# Reading an antibody interface on a DUF3263 protein

The starting design is an antibody Fv docked against a DUF3263 domain-containing protein from Actinomycetes.

Target sequence: MTSIMTTELLDFEEQWPRWSGRKDEAIRARFGVPPARYFQLLEHAIDTREALEARPILVRRLLRQRAVGGRRNAS

Starting design: VH: EVQLQQSGAELVKPGASVKLSCTASGFTITLYWIHWVKQRPEQGLEWIGRIIPIVDITKYDPKFQGKATITADTSSNTAYLQLSSLTSEDTAVYYCARLKDDAYWGQGTTLTVSS VL: DIVLTQSQKFMSTSVGDRVSVTCKASQNIYDYLAWYQQKPGQSPKALIYSATNRHSGVPDRFTGSGSGTDFTLTISNVQSEDLAEYFCQQDDDKPLTFGGGTKLEIK

The two are predicted to dock like this:
């Protein structure tokens, strides 16, 4: 589902900042994809200039969270 | 006009270190991922890593961890690649680049490591 | 690491022909694939991003297609200036990886 817009992913992350079973269910309900695919899409979105310009504070936090853990779910 | 101007060719001895530069014009590197890529005739193109200068975060291919250090200086609009403990395997052309939908490659820097 | 395989190392064609360069990924990379052209003595030039989108200034005779694991760069009406090496590159996961390249020769 590469047609999901970057802004939609970022809005969702602002609403659901922590990983949880409830977030996983919300991901399935909102995007129609498994949580693993959602996080792949999120990683692609935060690795763009578009996302960094649109939501600089959120994207900088997400970039730092993923860099520190060295794992996909390090925050 | 977008341009990535890389530093000139280097001839260095094994065991030394070198720092290659990549200066942007026509855009500011602050909000761009600047990538470094190694090219050798028999091994093709190998991604070394990238930096996003606004948050000073880097990512490396594990093969280059400890070999390469990527930095940026936003005041001079320049990204750098430092290579340490040079061997003949480091002889290559090194490119800096923006990738994805905004792709642009520098002209490359030839590094020769020779005893 | 995601391996990109370009099974044809060399291809030969004639001006006006249609040629297809293939790239196979070792796992699903969706549409996170780019194509580059590198002419002798030059740095790579971007042709295609996201599997199918041409970069600005790229002639429309260059077409990217495919998704998942099988990708194709098609060059229609081949011109003499298309003599180059063509590389695919994925950006689905780190480290970013490149195909081994396909050298296109023009008879």
């Amino acid at each position: 589902m590469t047609s999901i817009m970057t802004t939609e992913l970022l809005d969702f992350e602002e609403q659901w900042p922590r990983w949880s079973g409830r977030k996983d269910e919300a991901i399935r309900a909102r995007f129609g994809v498994p949580p693993a695919r959602y996080f792949q899409l999120l990683e692609h979105a935060i690795d763009t200039r578009e996302a960094l310009e649109a939501r600089p504070i959120l994207v900088r936090r997400l970039l730092r969270q993923r860099a520190v853990g060295g794992r996909r779910n390090a925050s | 006009e977008v341009q990535l101007q890389q530093s000139g060719a280097e001839l260095v001895k094994p065991g030394a270190s070198v720092k290659l530069s990549c200066t942007a014009s026509g855009f500011t590197i602050t909000l761009y991922w600047i990538h470094w890529v190694k090219q050798r005739p028999e091994q093709g193109l190998e991604w070394i890593g990238r930096i996003i200068p606004i948050v000073d975060i880097t990512k490396y291919d594990p093969k280059f961890q400890g070999k390469a250090t990527i930095t940026a200086d936003t005041s001079s609009n320049t990204a750098y690649l430092q290579l340490s403990s040079l061997t003949s395997e480091d002889t290559a052309v090194y490119y800096c680049a923006r990738l994805k939908d905004d792709a642009y490659w520098g002209q490359g820097t030839t590094l020769t490591v020779s005893s | 690491d995601i391996v990109l395989t370009q099974s044809q190392k060399f291809m030969s064609t004639s001006v006006g022909d249609r040629v297809s360069v293939t790239c196979k990924a070792s796992q699903n990379i969706y549409d996170y694939l780019a194509w580059y052209q590198q002419k002798p003595g030059q740095s790579p030039k971007a042709l295609i991003y996201s599997a199918t989108n041409r970069h600005s200034g790229v002639p429309d005779r260059f077409t990217g297609s495919g998704s998942g694991t099988d990708f194709t760069l098609t060059i229609s009406n081949v011109q003499s200036e298309d003599l180059a090496e063509y590389f695919c590159q994925q950006d689905d996961d780190k480290p970013l990886t490149f195909g081994g390249g396909t050298k296109l020769e023009i008879k």

Binder residues carry the prefix HC (heavy chain) or LC (light chain), and unprefixed residues belong to the target. Numbering is sequential along each chain, without any antibody numbering scheme. All structures and binding changes here are computed predictions, and none is measured.

The Fv sits on a largely helical surface. HC L31, HC I54, HC V55 and HC I57 cover L52, E53, R60, L63 and R64, while HC W33 lies against I46, D47, T48 and L63. HC R50 and LC K94 form salt bridges to D47, and HC Y32 and HC D102 engage R49. LC Y32 and LC D92 meet H44, LC Y30 reaches R37, and LC D31 touches T2.

Each variant is built on the running best and compared with it. Substitutions come in pairs, so an outcome belongs to the pair.

## 1. LC Y30N + LC Y32V

LC Y30 packs against R37 and hydrogen-bonds to it, and LC Y32 rests on H44. The variant is predicted to bind worse. It yields no reliable pose, so its contacts are unknown. Removing both rings probably costs the broad surfaces that suit arginine and histidine.

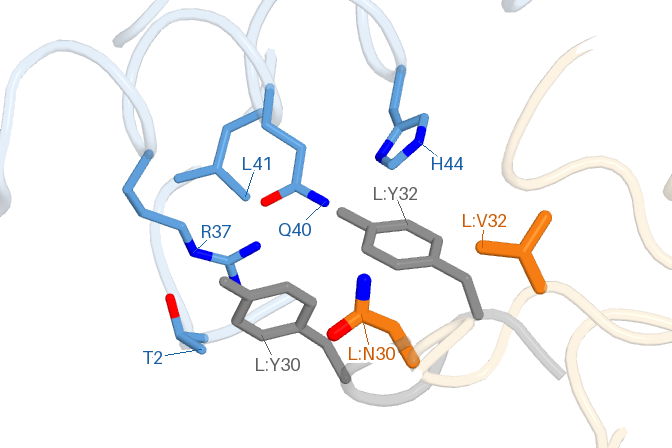
LC Y30N + LC Y32V near R37, Q40 and H44, with old side chains gray, new ones orange and target residues blue. Throughout, dashed lines are the polar contacts of just the one model drawn; the text follows the consensus of the predictions, so the two can differ.

## 2. HC L31H + HC I57V

HC L31 touches L52 and E53, and HC I57 lies against L63 and R64. Predicted affinity is about unchanged, so the start remains the running best. HC H31 keeps only L52, the shorter HC V57 touches A67 instead, and HC I52 picks up L63. These gains may offset the losses.

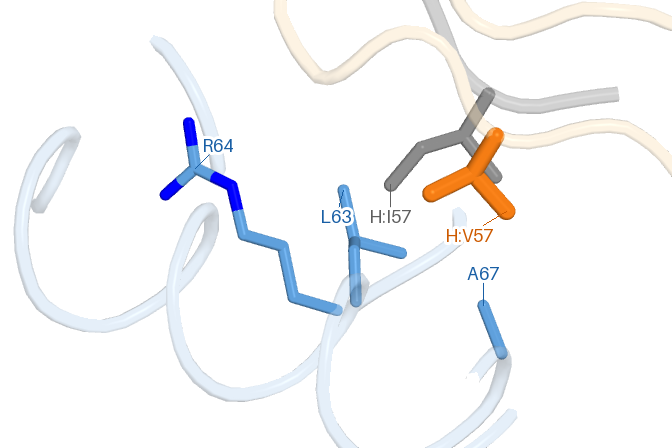
HC I57V beside L63, R64 and A67.

## 3. HC I54L + LC Y32L

HC I54 contacts L52, while LC Y32 covers H44. Predicted affinity falls, and the complex cannot be modelled with confidence. Leucine keeps both sites hydrophobic, but it moves the branch point at one and removes a ring at the other, so shape may matter.

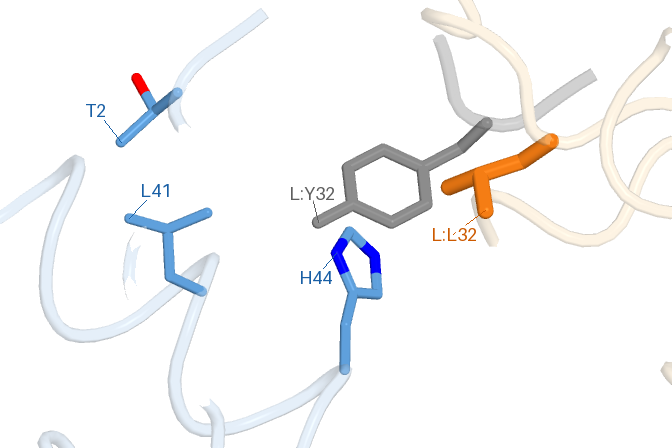
LC Y32L with T2, L41 and H44.

## 4. HC K100G + LC Y32T

HC K100 only grazes H44 and D47, and LC Y32 packs against H44. This pair is expected to reduce affinity sharply. No dependable pose emerges. Threonine offers much less surface than tyrosine, and glycine may loosen the third heavy-chain loop.

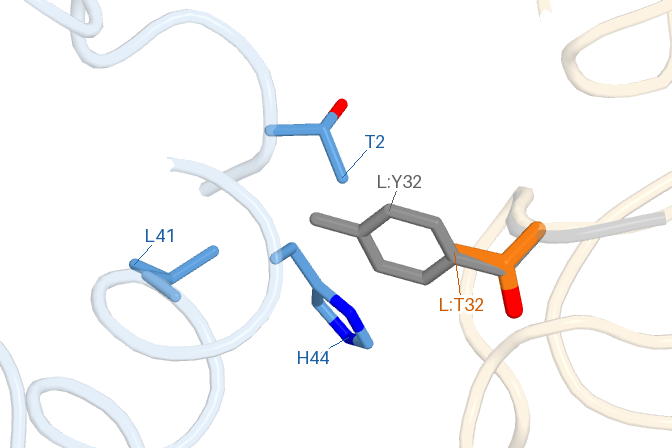
LC Y32T near L41 and H44, with the variant laid onto the earlier design's pose.

## 5. HC R50H + LC Y32H

HC R50 makes a salt bridge to D47, and LC Y32 sits against H44. The variant is predicted to bind worse, and its placement is uncertain. Histidine is shorter than arginine and mostly neutral, so the bridge is probably lost. Keeping a ring at LC 32 does not rescue the pair.

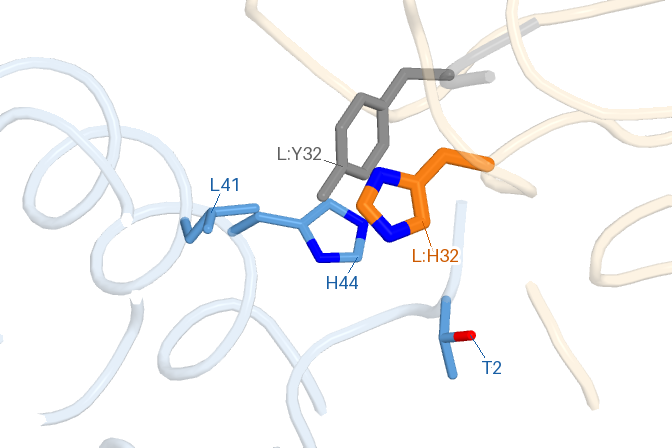
LC Y32H beside T2, L41 and H44.

## 6. LC D93S + LC K94R

LC D93 has no lasting target contact, whereas LC K94 pairs with D47. Predicted binding stays about level, and neither substitution is kept. LC S93 remains out of contact, and LC R94 bridges both E43 and D47. An added salt bridge may bring little when its charges must shed water to pair.

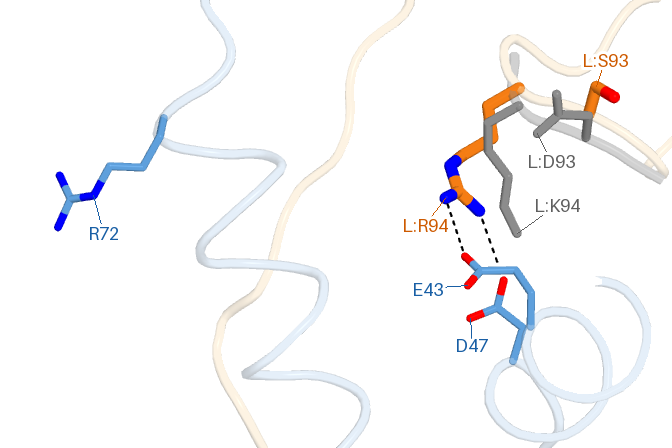
LC D93S + LC K94R with E43, D47 and R72.

## 7. HC L31M + HC K100Y

HC L31 rests on L52 and E53, and HC K100 brushes H44 and D47. Predicted affinity falls steeply. Without a trustworthy pose, the cause is open: tyrosine may crowd the loop and removes a positive charge near D47, while flexible methionine may pack less firmly.

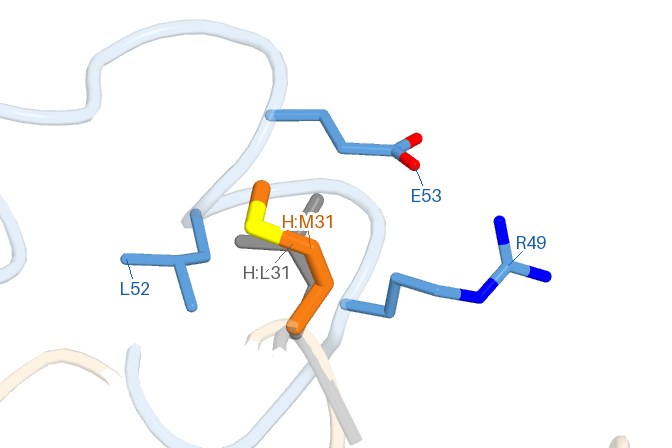
HC L31M near R49, L52 and E53, with the variant laid onto the earlier design's pose.

## 8. LC Y32L + LC D92S

Both original residues meet H44, LC Y32 by packing and LC D92 through side-chain and backbone hydrogen bonds. The pair is expected to reduce affinity. The pose is unresolved, but two smaller side chains plausibly leave the histidine poorly covered.

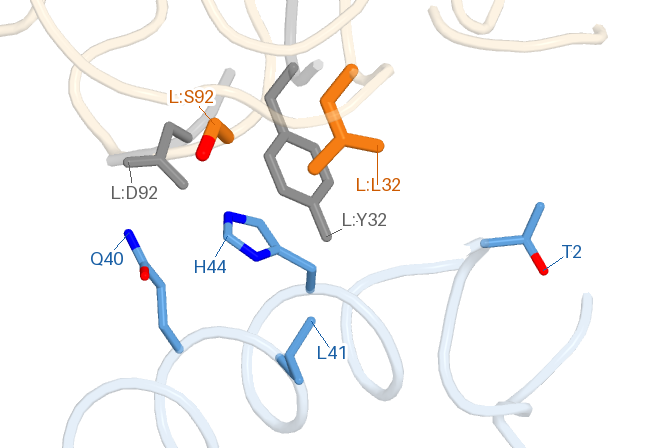
LC Y32L + LC D92S around Q40, L41 and H44.

## 9. HC K100R + HC A103G

HC K100 lies at the edge of H44 and D47, and HC A103 makes no steady contact. The variant is predicted to bind worse, with no convincing pose. Since the charge is preserved, arginine's bulkier tip or glycine's flexibility may disturb the loop.

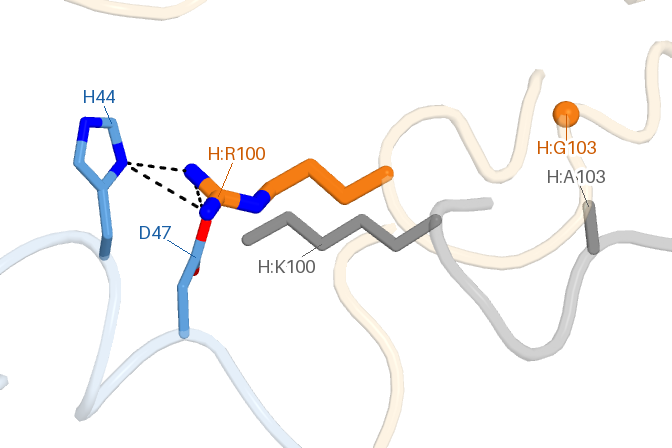
HC K100R + HC A103G near H44 and D47.

## 10. HC L31I + LC D92F

HC L31 packs against L52 and E53, and LC D92 hydrogen-bonds to H44. Predicted affinity rises, making this the running best.

HC I31 keeps both neighbours and adds R49. LC F92 trades the side-chain hydrogen bond for packing against H44 while retaining the backbone bond. LC Y32 gains a hydrogen bond to H44, and LC Y30 loses its bond to R37. Closer nonpolar packing at both sites is the likely benefit.

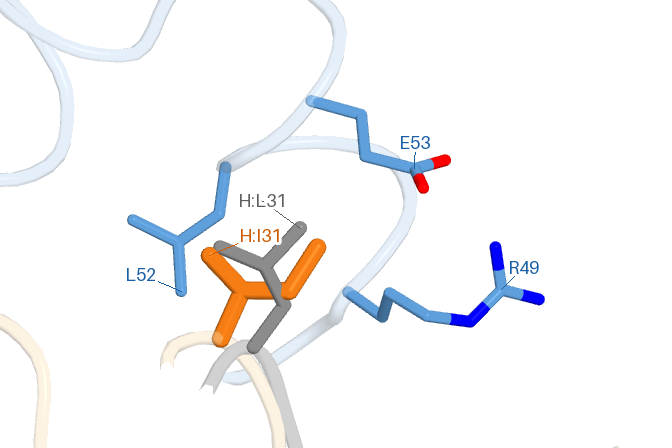
HC L31I against R49, L52 and E53.

## 11. HC I31V + LC Y32M

HC I31 spans R49, L52 and E53, while LC Y32 both packs against H44 and hydrogen-bonds to it. The variant is predicted to bind far worse.

The pose shifts. HC V31 reaches only L52, LC M32 touches H44 without the hydrogen bond, and LC F92 loses H44 altogether. New contacts from HC W33 to D47 and L52, and from HC I52 to L63, apparently cannot compensate.

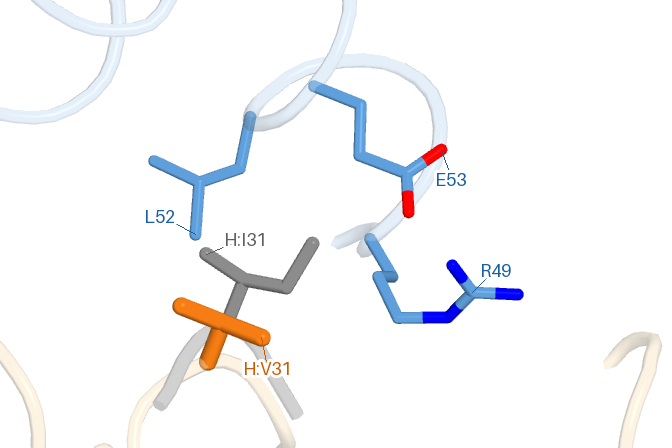
HC I31V with R49, L52 and E53.

## 12. LC D91S + LC K94Q

LC D91 scarcely reaches H44, and LC K94 forms a salt bridge with D47. A large fall in affinity is predicted, and no pose is reliable. Glutamine cannot keep the bridge, and LC D91 might support the loop's shape, but this pair cannot separate those effects.

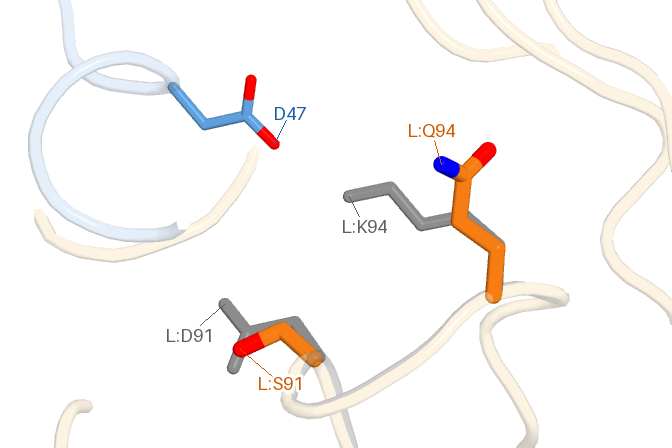
LC D91S + LC K94Q near D47, with the variant laid onto the earlier design's pose.

## 13. HC Y32G + LC Y32W

These tyrosines engage R49 and H44 respectively. Replacing them is expected to reduce affinity.

HC G32 nearly loses R49. LC W32 keeps the hydrogen bond and packing at H44 and adds T2 and L41, but LC F92 loses H44, and HC K100 loses a hydrogen bond to the D47 backbone. HC W33 and HC I52 gain the same contacts as in variant 11. Uncovering R49 and displacing LC F92 probably outweigh the gains.

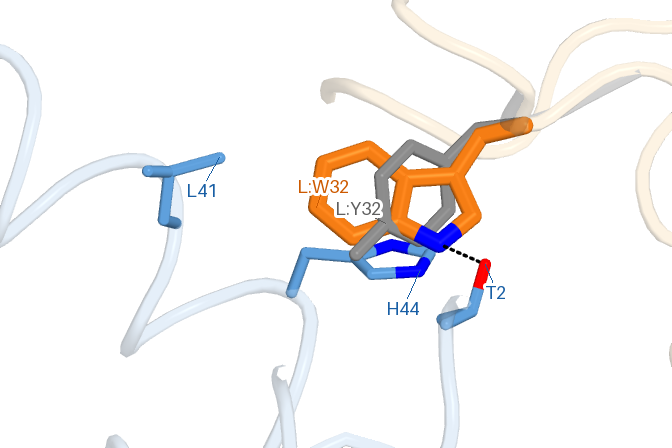
LC Y32W with T2, L41 and H44, the old binder laid onto the new pose.

## 14. HC I31P + HC I57M

HC I31 covers R49, L52 and E53, and HC I57 now touches A67 as well as L63 and R64. Predicted affinity drops sharply, leaving the pose uncertain. Proline may distort its loop, and the longer methionine may fit poorly against the helix.

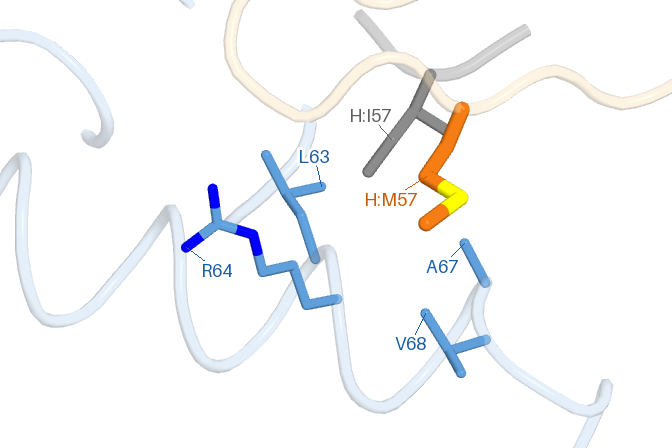
HC I57M beside L63, R64, A67 and V68.

## 15. LC K94Q + LC P95I

LC K94 pairs with D47, and LC P95 has no stable target contact. The variant is predicted to bind better and becomes the running best.

LC Q94 hydrogen-bonds to E43 and R66 and packs against R66, while LC I95 stays off the target. LC F92 adds Q40, and HC K100 exchanges its hydrogen bond to the D47 backbone for packing. The same glutamine appears in variant 12, so its neighbours seem to matter. Removing proline may let the loop present it differently, or keeping LC D91 may be the difference.

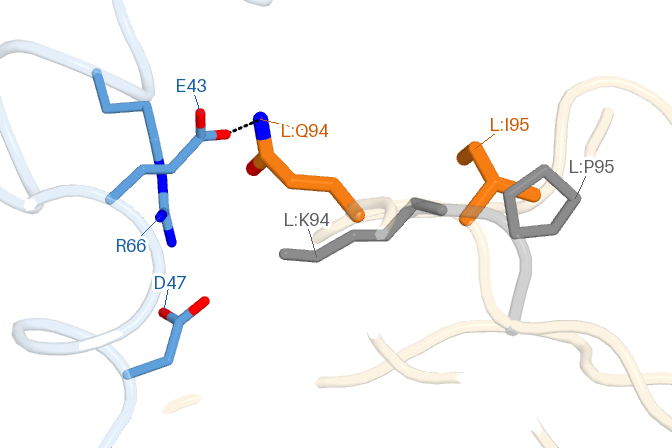
LC K94Q + LC P95I with E43, D47 and R66.

## 16. HC I54V + LC L96Y

HC I54 now rests on R60, and LC L96 makes no persistent target contact. This pair is expected to enhance affinity, and it becomes the running best. HC V54 still touches R60, and LC Y96 remains out of contact. The contacts do not explain the gain, which might come from packing within the Fv.

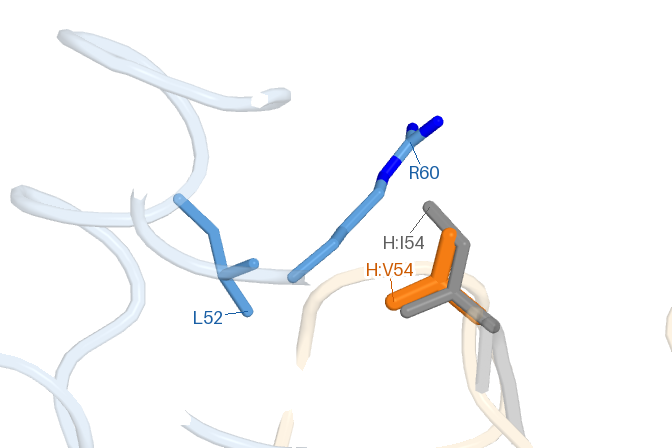
HC I54V near L52 and R60.

## 17. HC V54L + HC D102N

HC V54 touches R60, and HC D102 makes a salt bridge to R49. The variant is predicted to bind much worse. Neutral HC N102 hardly reaches R49. HC L54 adds L52, but HC V55 loses L63. The broken salt bridge is a likely cause, although leucine at HC 54 also accompanies the predicted loss in variant 3.

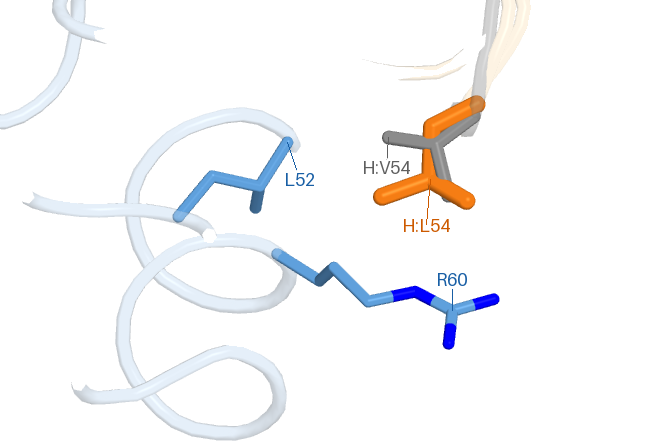
HC V54L with L52 and R60.

## 18. HC I57F + HC D101E

HC I57 packs against L63, R64 and A67, while HC D101 only skims R49. Predicted affinity falls a long way. HC F57 touches R66 and A67, giving up L63 and R64. HC E101 gains a salt bridge to R49, but HC I31 loses its packing on R49 and LC Q94 its packing on R66. Both larger side chains may displace useful neighbours.

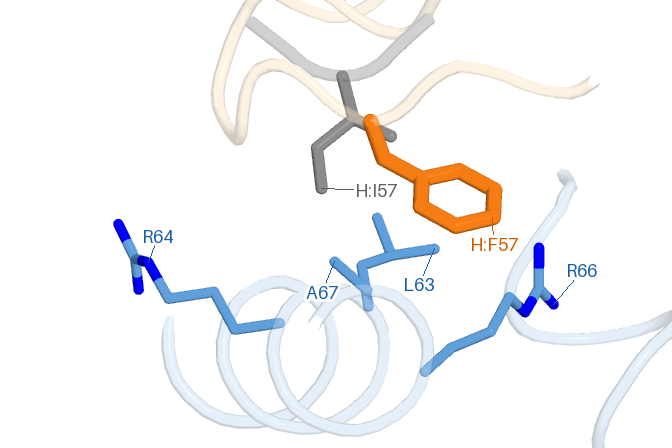
HC I57F beside L63, R64, R66 and A67.

## The best design and what the target favors

Variant 16 is the best overall and is predicted to bind far better than the start, with a confidently modelled interface. It carries HC L31I + HC I54V + LC D92F + LC K94Q + LC P95I + LC L96Y.

Final design: VH: EVQLQQSGAELVKPGASVKLSCTASGFTITIYWIHWVKQRPEQGLEWIGRIIPVVDITKYDPKFQGKATITADTSSNTAYLQLSSLTSEDTAVYYCARLKDDAYWGQGTTLTVSS VL: DIVLTQSQKFMSTSVGDRVSVTCKASQNIYDYLAWYQQKPGQSPKALIYSATNRHSGVPDRFTGSGSGTDFTLTISNVQSEDLAEYFCQQDFDQIYTFGGGTKLEIK

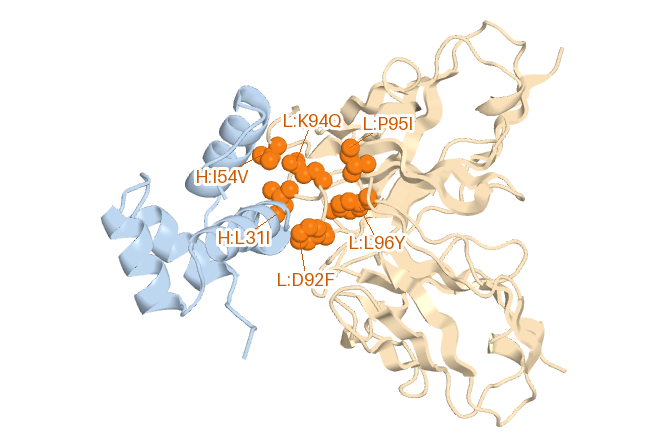
The final complex, with the target pale blue, the binder pale orange and side chains that differ from the start as orange spheres.

The predictions favor aromatic cover around H44 and Q40, supplied by LC Y32, LC F92 and LC Y30, which also reaches R37. Every variant replacing LC Y32 has lower predicted affinity, though each includes a second substitution.

In the centre, the models favor keeping opposite charges, with HC R50 facing D47 and HC D102 facing R49, flanked by the rings of HC W33 and HC Y32. R66 lies close to the like-charged HC R50 but accepts neutral LC Q94, in a loop that also carries LC D91 and LC I95.

Along L52, R60, L63, R64 and A67, the predictions favor compact, beta-branched hydrophobic side chains: isoleucine at HC 31, 52 and 57, and valine at HC 54 and 55. They argue against leucine at HC 54, longer or bulkier residues at HC 57, replacing HC K100, and adding salt bridges at the expense of existing packing.